The target is a multi-ubiquitin domain-containing protein from Pseudonocardia.

Target sequence: MTDVSNRKPRQVHFTLDGRKLVTDASRMPAAAILRLGGLDPAGYDLKQVRPGHREPIGYADTDEVAISNGDKFVSVRQTATVA

Starting binder sequence: SSMQRDWAEDVLEFYMNLWRTSPDKEIVLEDVARNLKRIKEFIDTASPEDRPFFIKKYDEMYKWFEEQKAELAKAKKKKAQ

Folding the sequences together gives this model.
Amino acid sequence: MTDVSNRKPRQVHFTLDGRKLVTDASRMPAAAILRLGGLDPAGYDLKQVRPGHREPIGYADTDEVAISNGDKFVSVRQTATVA
Amino acid sequence: SSMQRDWAEDVLEFYMNLWRTSPDKEIVLEDVARNLKRIKEFIDTASPEDRPFFIKKYDEMYKWFEEQKAELAKAKKKKAQ
Repeated sequence: MTDVSNRKPRQVHFTLDGRKLVTDASRMPAAAILRLGGLDPAGYDLKQVRPGHREPIGYADTDEVAISNGDKFVSVRQTATVA
Repeated sequence: SSMQRDWAEDVLEFYMNLWRTSPDKEIVLEDVARNLKRIKEFIDTASPEDRPFFIKKYDEMYKWFEEQKAELAKAKKKKAQ
């Protein structure tokens, strides 16, 4: 069954804190997005830039986030930390 | 790249909105400082066509950042009186 003709899976390109990232997933947990960017979900929240909107979209770590080409995400340090 | 331009175009508005509601303004400033460094990297690596754009975005964010730093310092000084 293995067919090597399918060597270029569809990729989605997005940014986290301006840094370009790539995935072949159309959805992933917010925690996974943070980890892909090298951030510990215990210390950071994921938010999404939506131009023209007064309130940014914020995600809980377990929220499934739909990802499209050109999506813009920002990490925000959590305020509950002692340090 | 066009994705980095898109991010830089819109990210200041994001921080301005976050600033309004944040319970910890110092953490917001730390996050902004990190992204100022990111835009500086884009200036250093940008094509000649894109470099003026990133310089403009850096200057806009830096000006806003300094204004908020001054506002926070003033508020802390008032509380210490």

All structures here are computed, and the effect of each mutation is inferred from the predicted interface rather than measured.

## Design 1

Q: Do the binder mutations F14->W, R34->N and R38->P weaken predicted binding?

A: Yes, greatly, and the model cannot place the binder reliably. In the parent sequence, F14 on helix 1 rests against target K47, V49, P56 and V74. On helix 2, R34 forms a salt bridge with target D17 and hydrogen bonds to target S75, while R38 bonds to the D17 backbone. Tryptophan may be too large, asparagine loses reach and charge, and proline can break a helix, but their effects cannot be separated. The starting binder remains the parent sequence.

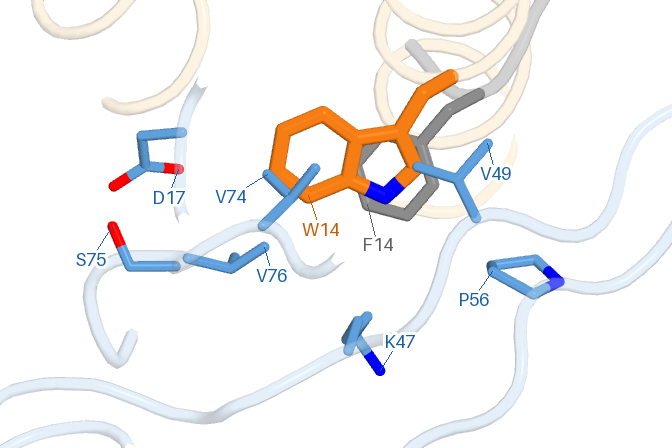
Binder F14->W laid onto the parent's pose near target K47, V49, P56 and V74, with the old side chain gray, the new one orange and target residues blue. The close-ups each come from a single predicted structure, whose polar contacts are dashed; some don't hold up in repeat predictions, and the text doesn't count them.

## Design 2

Q: After D10->N in binder helix 1, does predicted binding go down?

A: Yes, it falls sharply, and no dependable pose emerges. D10 lies against target P51 and forms a salt bridge with target K72. Asparagine is nearly the same size but neutral, which suggests that the negative charge is what matters. D10 stays.

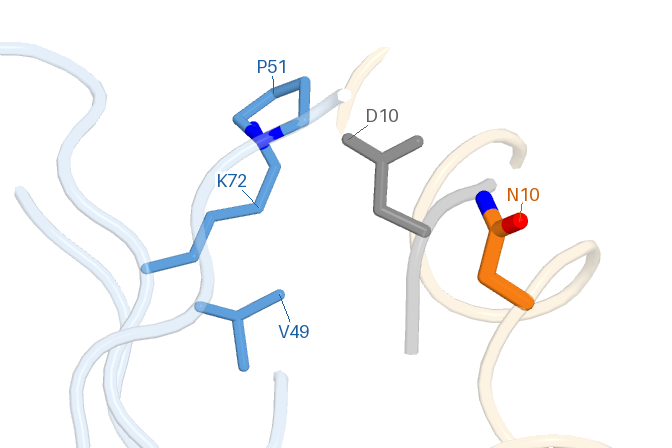
Binder D10->N beside target V49, P51 and K72.

## Design 3

Q: How does E30->N in binder helix 2 change predicted affinity?

A: It probably leaves it unchanged. E30 forms a salt bridge with target R77, whereas N30 has no lasting contact. That pairing appears dispensable, as salt bridges exposed to water often are. With nothing gained, the parent sequence is kept.

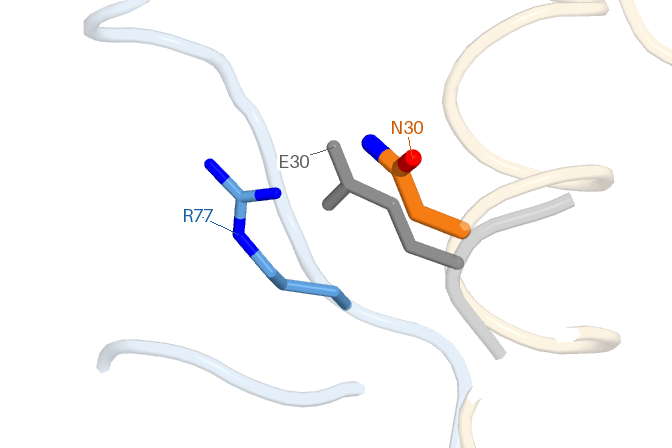
Binder E30->N near target R77.

## Design 4

Q: Is D31->W in binder helix 2 predicted to be deleterious to binding?

A: Yes, severely so. D31 hydrogen bonds to the backbone of target R77, and with tryptophan the model finds no convincing complex. A bulky ring probably cannot fit where a short polar group approaches the target's strand. The mutation is dropped.

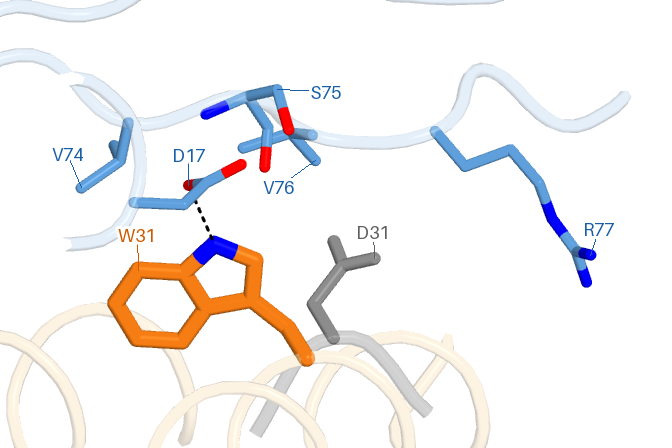
Binder D31->W beside target S75, V76 and R77.

## Design 5

Q: Do the binder mutations W7->F, D31->N and F42->H weaken or strengthen modelled binding?

A: They strengthen it. On helix 1, F7 keeps the tryptophan's contacts with target D17, G18 and K72 and adds V74, although binder Y15 loses its contact with that valine. On helix 2, the hydrogen bond from position 31 moves from the backbone of target R77 to that of S75. H42 bonds to the backbone of target G18, which phenylalanine could only lean against.

A better-fitting ring and well-placed polar groups could both help, but no single mutation can be credited. All three enter the parent sequence.

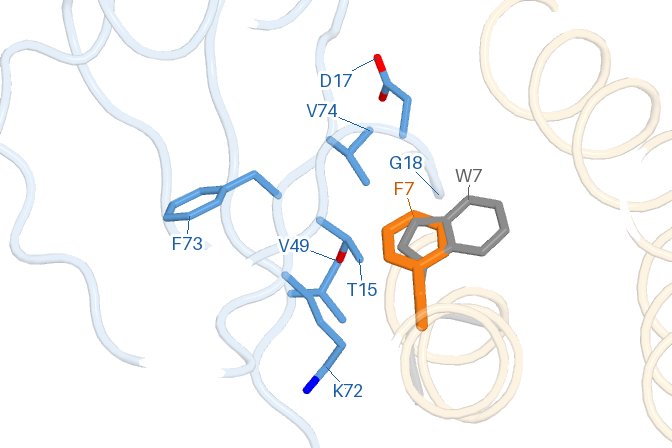
Binder W7->F among target D17, G18, K72 and V74.

## Design 6

Q: Is there any predicted binding penalty from D10->V in binder helix 1?

A: Yes, a large one. V10 touches target V49 and K72 but cannot make the aspartate's salt bridge. Binder F14 and L18 gain contact with target V76, while binder N17 loses its hold on target H53 and R54. As with asparagine, the missing charge is the likely problem, and extra nonpolar contact does not compensate. D10 is retained.

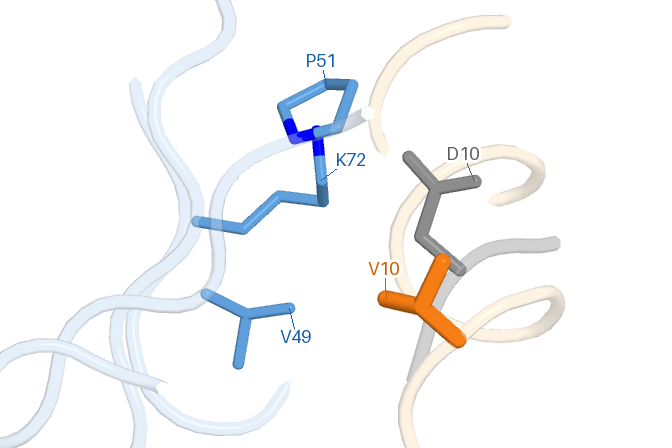
Binder D10->V next to target V49, P51 and K72.

## Design 7

Q: Does D6->R in binder helix 1 weaken predicted binding?

A: Yes, by a wide margin. In the current parent sequence D6, one turn from D10, also forms a salt bridge with target K72. R6 makes no persistent contact, the binder shifts, and binder S1 and N17 lose interactions. Replacing attraction to the lysine with repulsion plausibly explains this. The mutation is discarded.

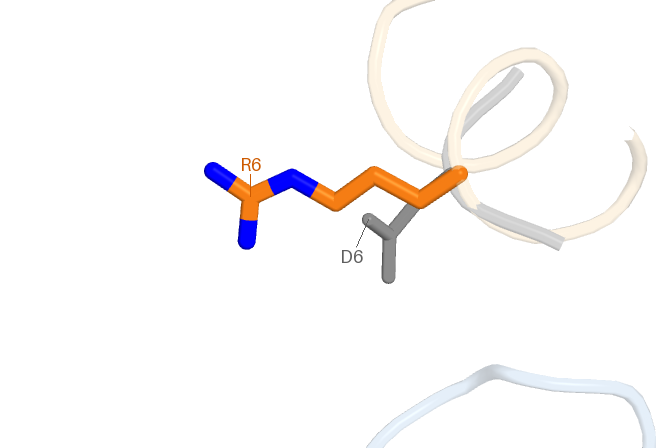
Binder D6->R with the old binder laid onto the new pose and no target residue near enough to draw.

## Design 8

Q: With Q4->Y, F7->Y and E13->L in binder helix 1, does predicted binding go down?

A: Yes, steeply. Y4 lies against target K20 as glutamine did, and position 13 only grazes the target before and after. Y7 keeps target D17, G18 and K72 but loses V74, and binder S1 and N17 also shed contacts. Tyrosine's hydroxyl may suit the spot near V74 poorly, though the other mutations could share the blame. None is kept.

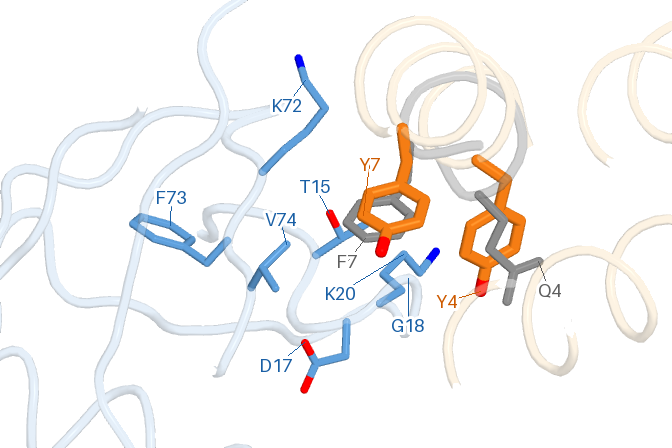
Binder F7->Y and Q4->Y with target D17, G18, K20, K72 and V74.

## Design 9

Q: How does N35->H in binder helix 2 change predicted affinity?

A: It probably raises it. N35 only brushes the target's D17–G18 loop, whereas the larger histidine ring settles against D17. Elsewhere, binder Q4 gains a hydrogen bond to the target G18 backbone and binder F14 reaches target V76. Binder D10 now leans on target V49 instead of P51, keeping its salt bridge. Filling the space beside the loop seems to seat the whole binder better. H35 joins the parent sequence.

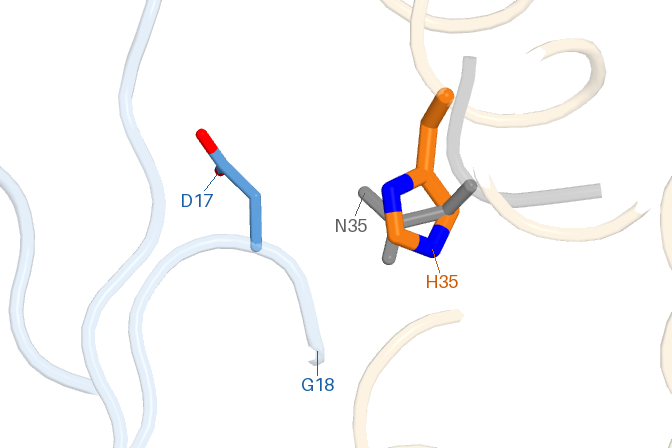
Binder N35->H beside target D17 and G18.

## Design 10

Q: Are the binder mutations M16->Q, E26->A and I27->L predicted to be deleterious to binding?

A: No, together they look neutral. Position 16 on helix 1 and position 26 on helix 2 make no regular contact in either form. L27 rests on target T79, which isoleucine only skims, but this contact at the edge apparently adds little. The parent sequence stands.

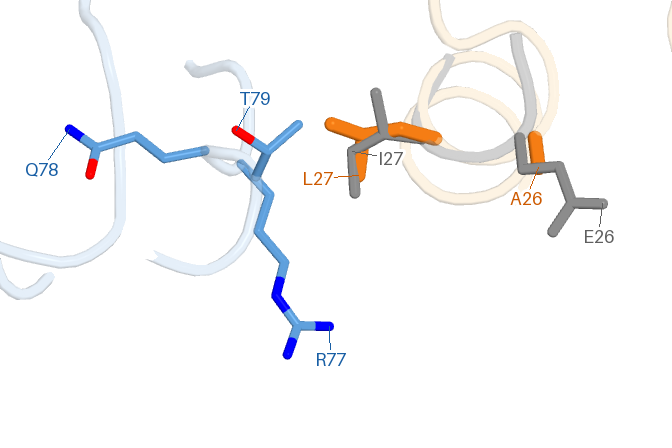
Binder I27->L and E26->A, shown with target R77, Q78 and T79.

## Design 11

Q: Do the binder mutations Q4->L, E30->D and Q68->A weaken or strengthen modelled binding?

A: They weaken it. L4 still touches target K20, but its side chain cannot hydrogen bond to the target G18 backbone. D30 makes a salt bridge with target R77 that E30 no longer holds in this parent, and position 68 on helix 3 stays out of contact. Binder F14 also loses target V76. The missing Q4 bond is a plausible cause, though it is not tested alone. The set is rejected.

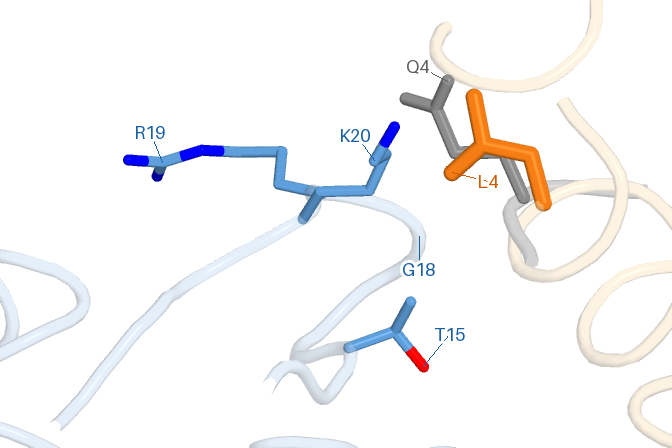
Binder Q4->L near target G18 and K20.

## Design 12

Q: Is there any predicted binding penalty from E9->A in binder helix 1?

A: Yes, there is a penalty. Neither residue makes a stable contact, so direct interactions do not explain it. Nearby, binder D6 fits less closely against target K72 and binder D10 loses target V49, hinting at an indirect effect on this acidic stretch. E9 stays.

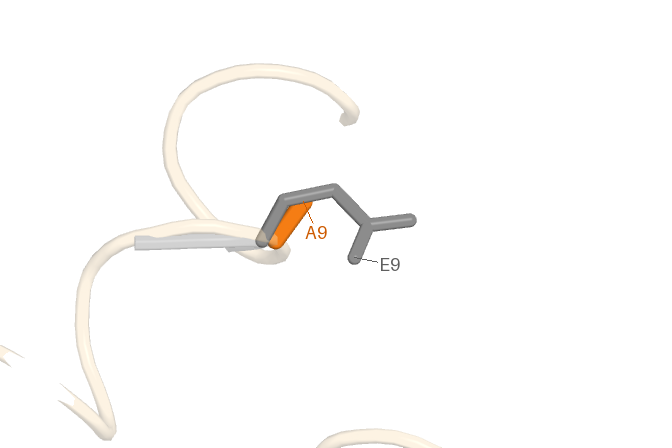
Binder E9->A, with no target residue close enough to show.

## Design 13

Q: Do the binder mutations Q4->L, D24->N and I27->L weaken predicted binding?

A: Yes, substantially. L4 again gives up the bond to target G18, and binder S1 leaves target K20. Position 24, in the loop between helices 1 and 2, has no firm contact either way, while L27 meets target T79. Since I27->L is tolerated in design 10, suspicion falls on the other two, though the contacts hardly account for so large a drop. The parent sequence is unchanged.

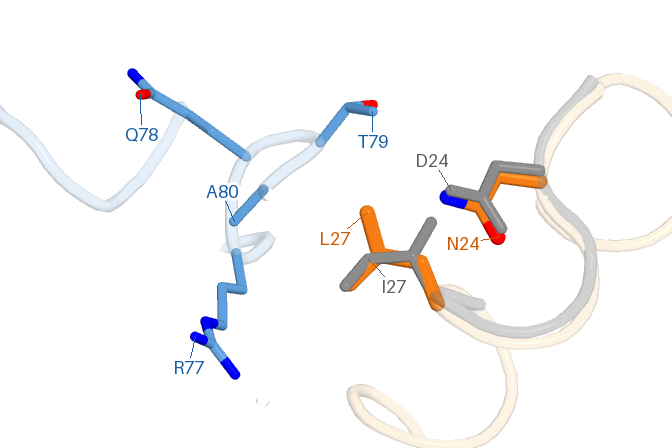
Binder I27->L and D24->N near target R77, Q78 and T79.

## Design 14

Q: After L18->F in binder helix 1, does predicted binding go down?

A: No, it stays about level. Both side chains sit against target V76, and the only loss is binder D10's contact with target V49. The site seems to accept either hydrophobic residue without rewarding extra bulk. L18 is kept.

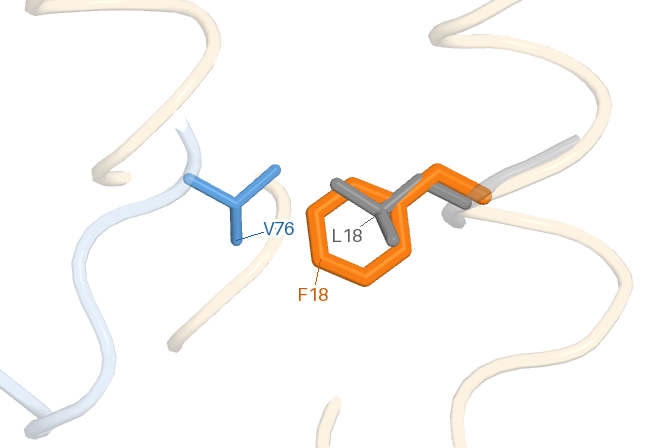
Binder L18->F against target V76.

## Design 15

Q: How does R38->H in binder helix 2 change predicted affinity?

A: It probably makes little difference. Histidine preserves the contact with target D17 and removes a positive charge from beside target R19. That repulsion may be mild, or offset by arginine's attraction to D17. The parent sequence keeps R38.

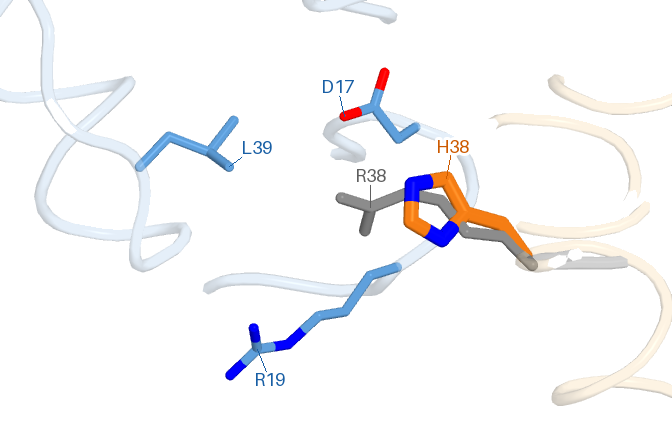
Binder R38->H near target D17 and R19.

## Design 16

Q: Are the binder mutations D10->R, D24->N and R38->Y predicted to be deleterious to binding?

A: Yes, highly deleterious, leaving no trustworthy pose. R10 puts a positive charge where aspartate pairs with target K72. Position 24 has no contact to lose, and tyrosine replaces an arginine lying against target D17. Given designs 2 and 6, losing D10 could be enough, although the others may contribute. All three are dropped.

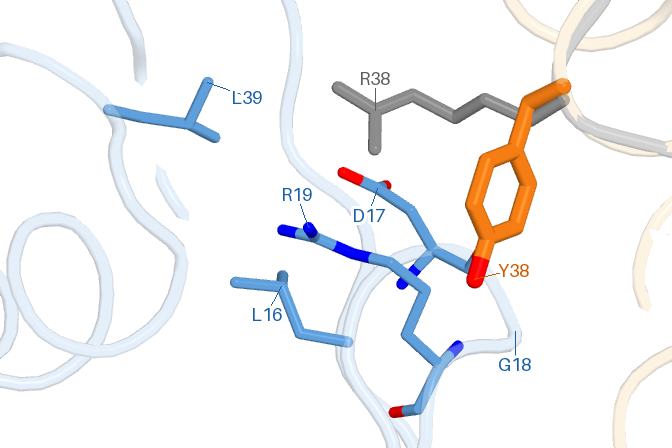
Binder R38->Y laid onto the parent's pose near target D17, G18 and R19.

## Design 17

Q: Do the binder mutations M3->V, Y15->M and H35->R weaken or strengthen modelled binding?

A: They weaken it drastically, and the binder's placement becomes uncertain. Binder M3 stretches across target H13, F14, T15 and G70, a span that the short valine is unlikely to cover. Binder Y15 makes only glancing contact with target V74, and a flexible arginine may not reproduce the fit of H35 against target D17. The individual costs are unknown, and none is adopted.

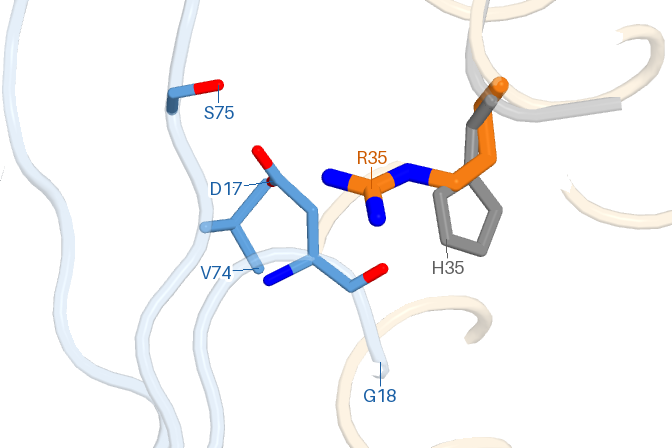
Binder H35->R laid onto the parent's pose near target D17, G18, V74 and S75.

## Design 18

Q: Is there any predicted binding penalty from the binder mutations M3->P, F7->W and R34->E?

A: Yes, a heavy one, with no reliable complex. Proline removes the methionine's reach along the target strand and may distort the start of helix 1. Glutamate reverses the charge of R34, which lies against target Y44 and hydrogen bonds to S75. Tryptophan replaces a ring nestled among target T15, D17, G18, K72 and V74, but the starting binder docks with W7, so it is unlikely to be the sole cause. The parent sequence is retained.

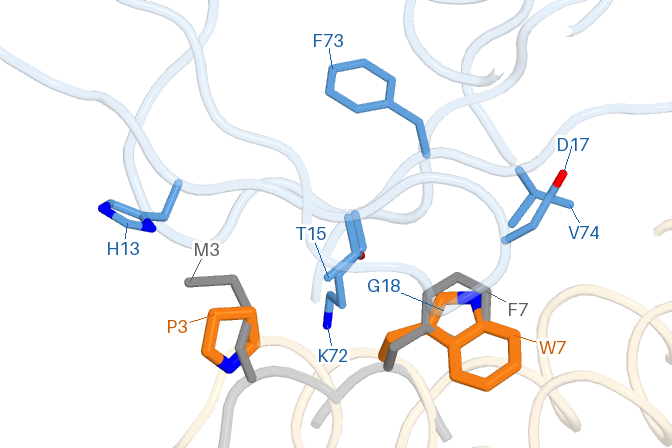
Binder F7->W and M3->P with target H13, T15, D17, G18, K72 and V74.

## Design 19

Q: Does K76->L in binder helix 3 weaken predicted binding?

A: No, binding looks unaffected in the model. Neither lysine nor leucine engages the target here, so losing the charge presumably matters little to the interface. The mutation is not carried forward.

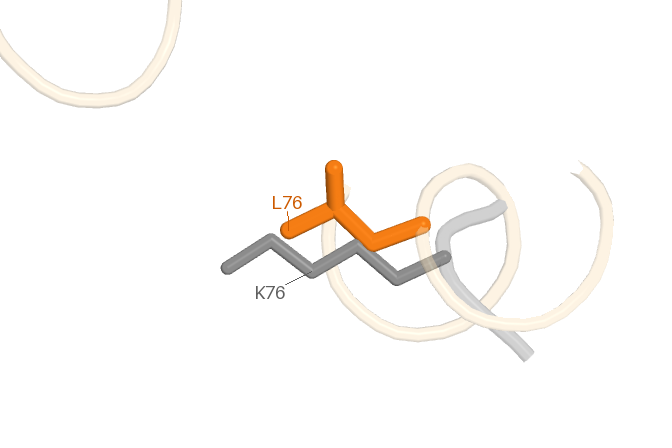
Binder K76->L, with no target residue within drawing range.

## The resulting binder

The best overall is design 9, which carries W7->F, D31->N, N35->H and F42->H and is predicted to bind far better than the starting binder.

Final binder sequence: SSMQRDFAEDVLEFYMNLWRTSPDKEIVLENVARHLKRIKEHIDTASPEDRPFFIKKYDEMYKWFEEQKAELAKAKKKKAQ

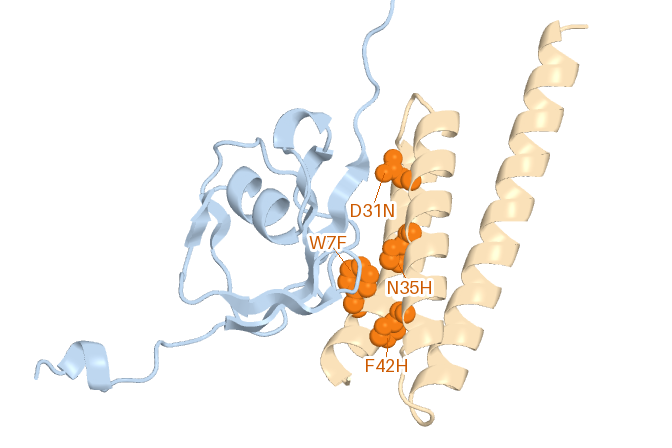
The whole final complex, with the target pale blue, the binder pale orange and side chains that differ from the start as orange spheres.

## What the target wants

The predictions most clearly favor acidic residues at binder positions 6 and 10, both paired with target K72. Hydrophobic side chains on helix 1 cover the neighboring surface: M3 along target H13 to T15, F7 between the target's D17–G18 loop and V74, binder F14 over target V49, P56, V74 and V76, and leucine or phenylalanine at position 18 against target V76. Binder Q4 adds a hydrogen bond to target G18. The evidence for M3, Q4, F7 and F14 comes only from combined mutations.

On helix 2, the predictions favor histidine at position 35 against target D17, with arginine or histidine at 38. They also support a small polar residue at 31, where asparagine bonds to the target R77 backbone in the final model, and probably arginine at 34 reaching target Y44 and S75. H42 arrives with a favorable set, but its bond to target G18 does not persist.

The changes to avoid, according to the model, are removing or reversing the negative charge facing target K72, putting a bulky ring at binder position 31, and replacing binder E9 with alanine. Prolines in the contacting helices and nonpolar replacements for binder Q4 are also suspect. Added contact with target T79, a salt bridge to target R77 and the changes tried on helix 3 show no predicted benefit.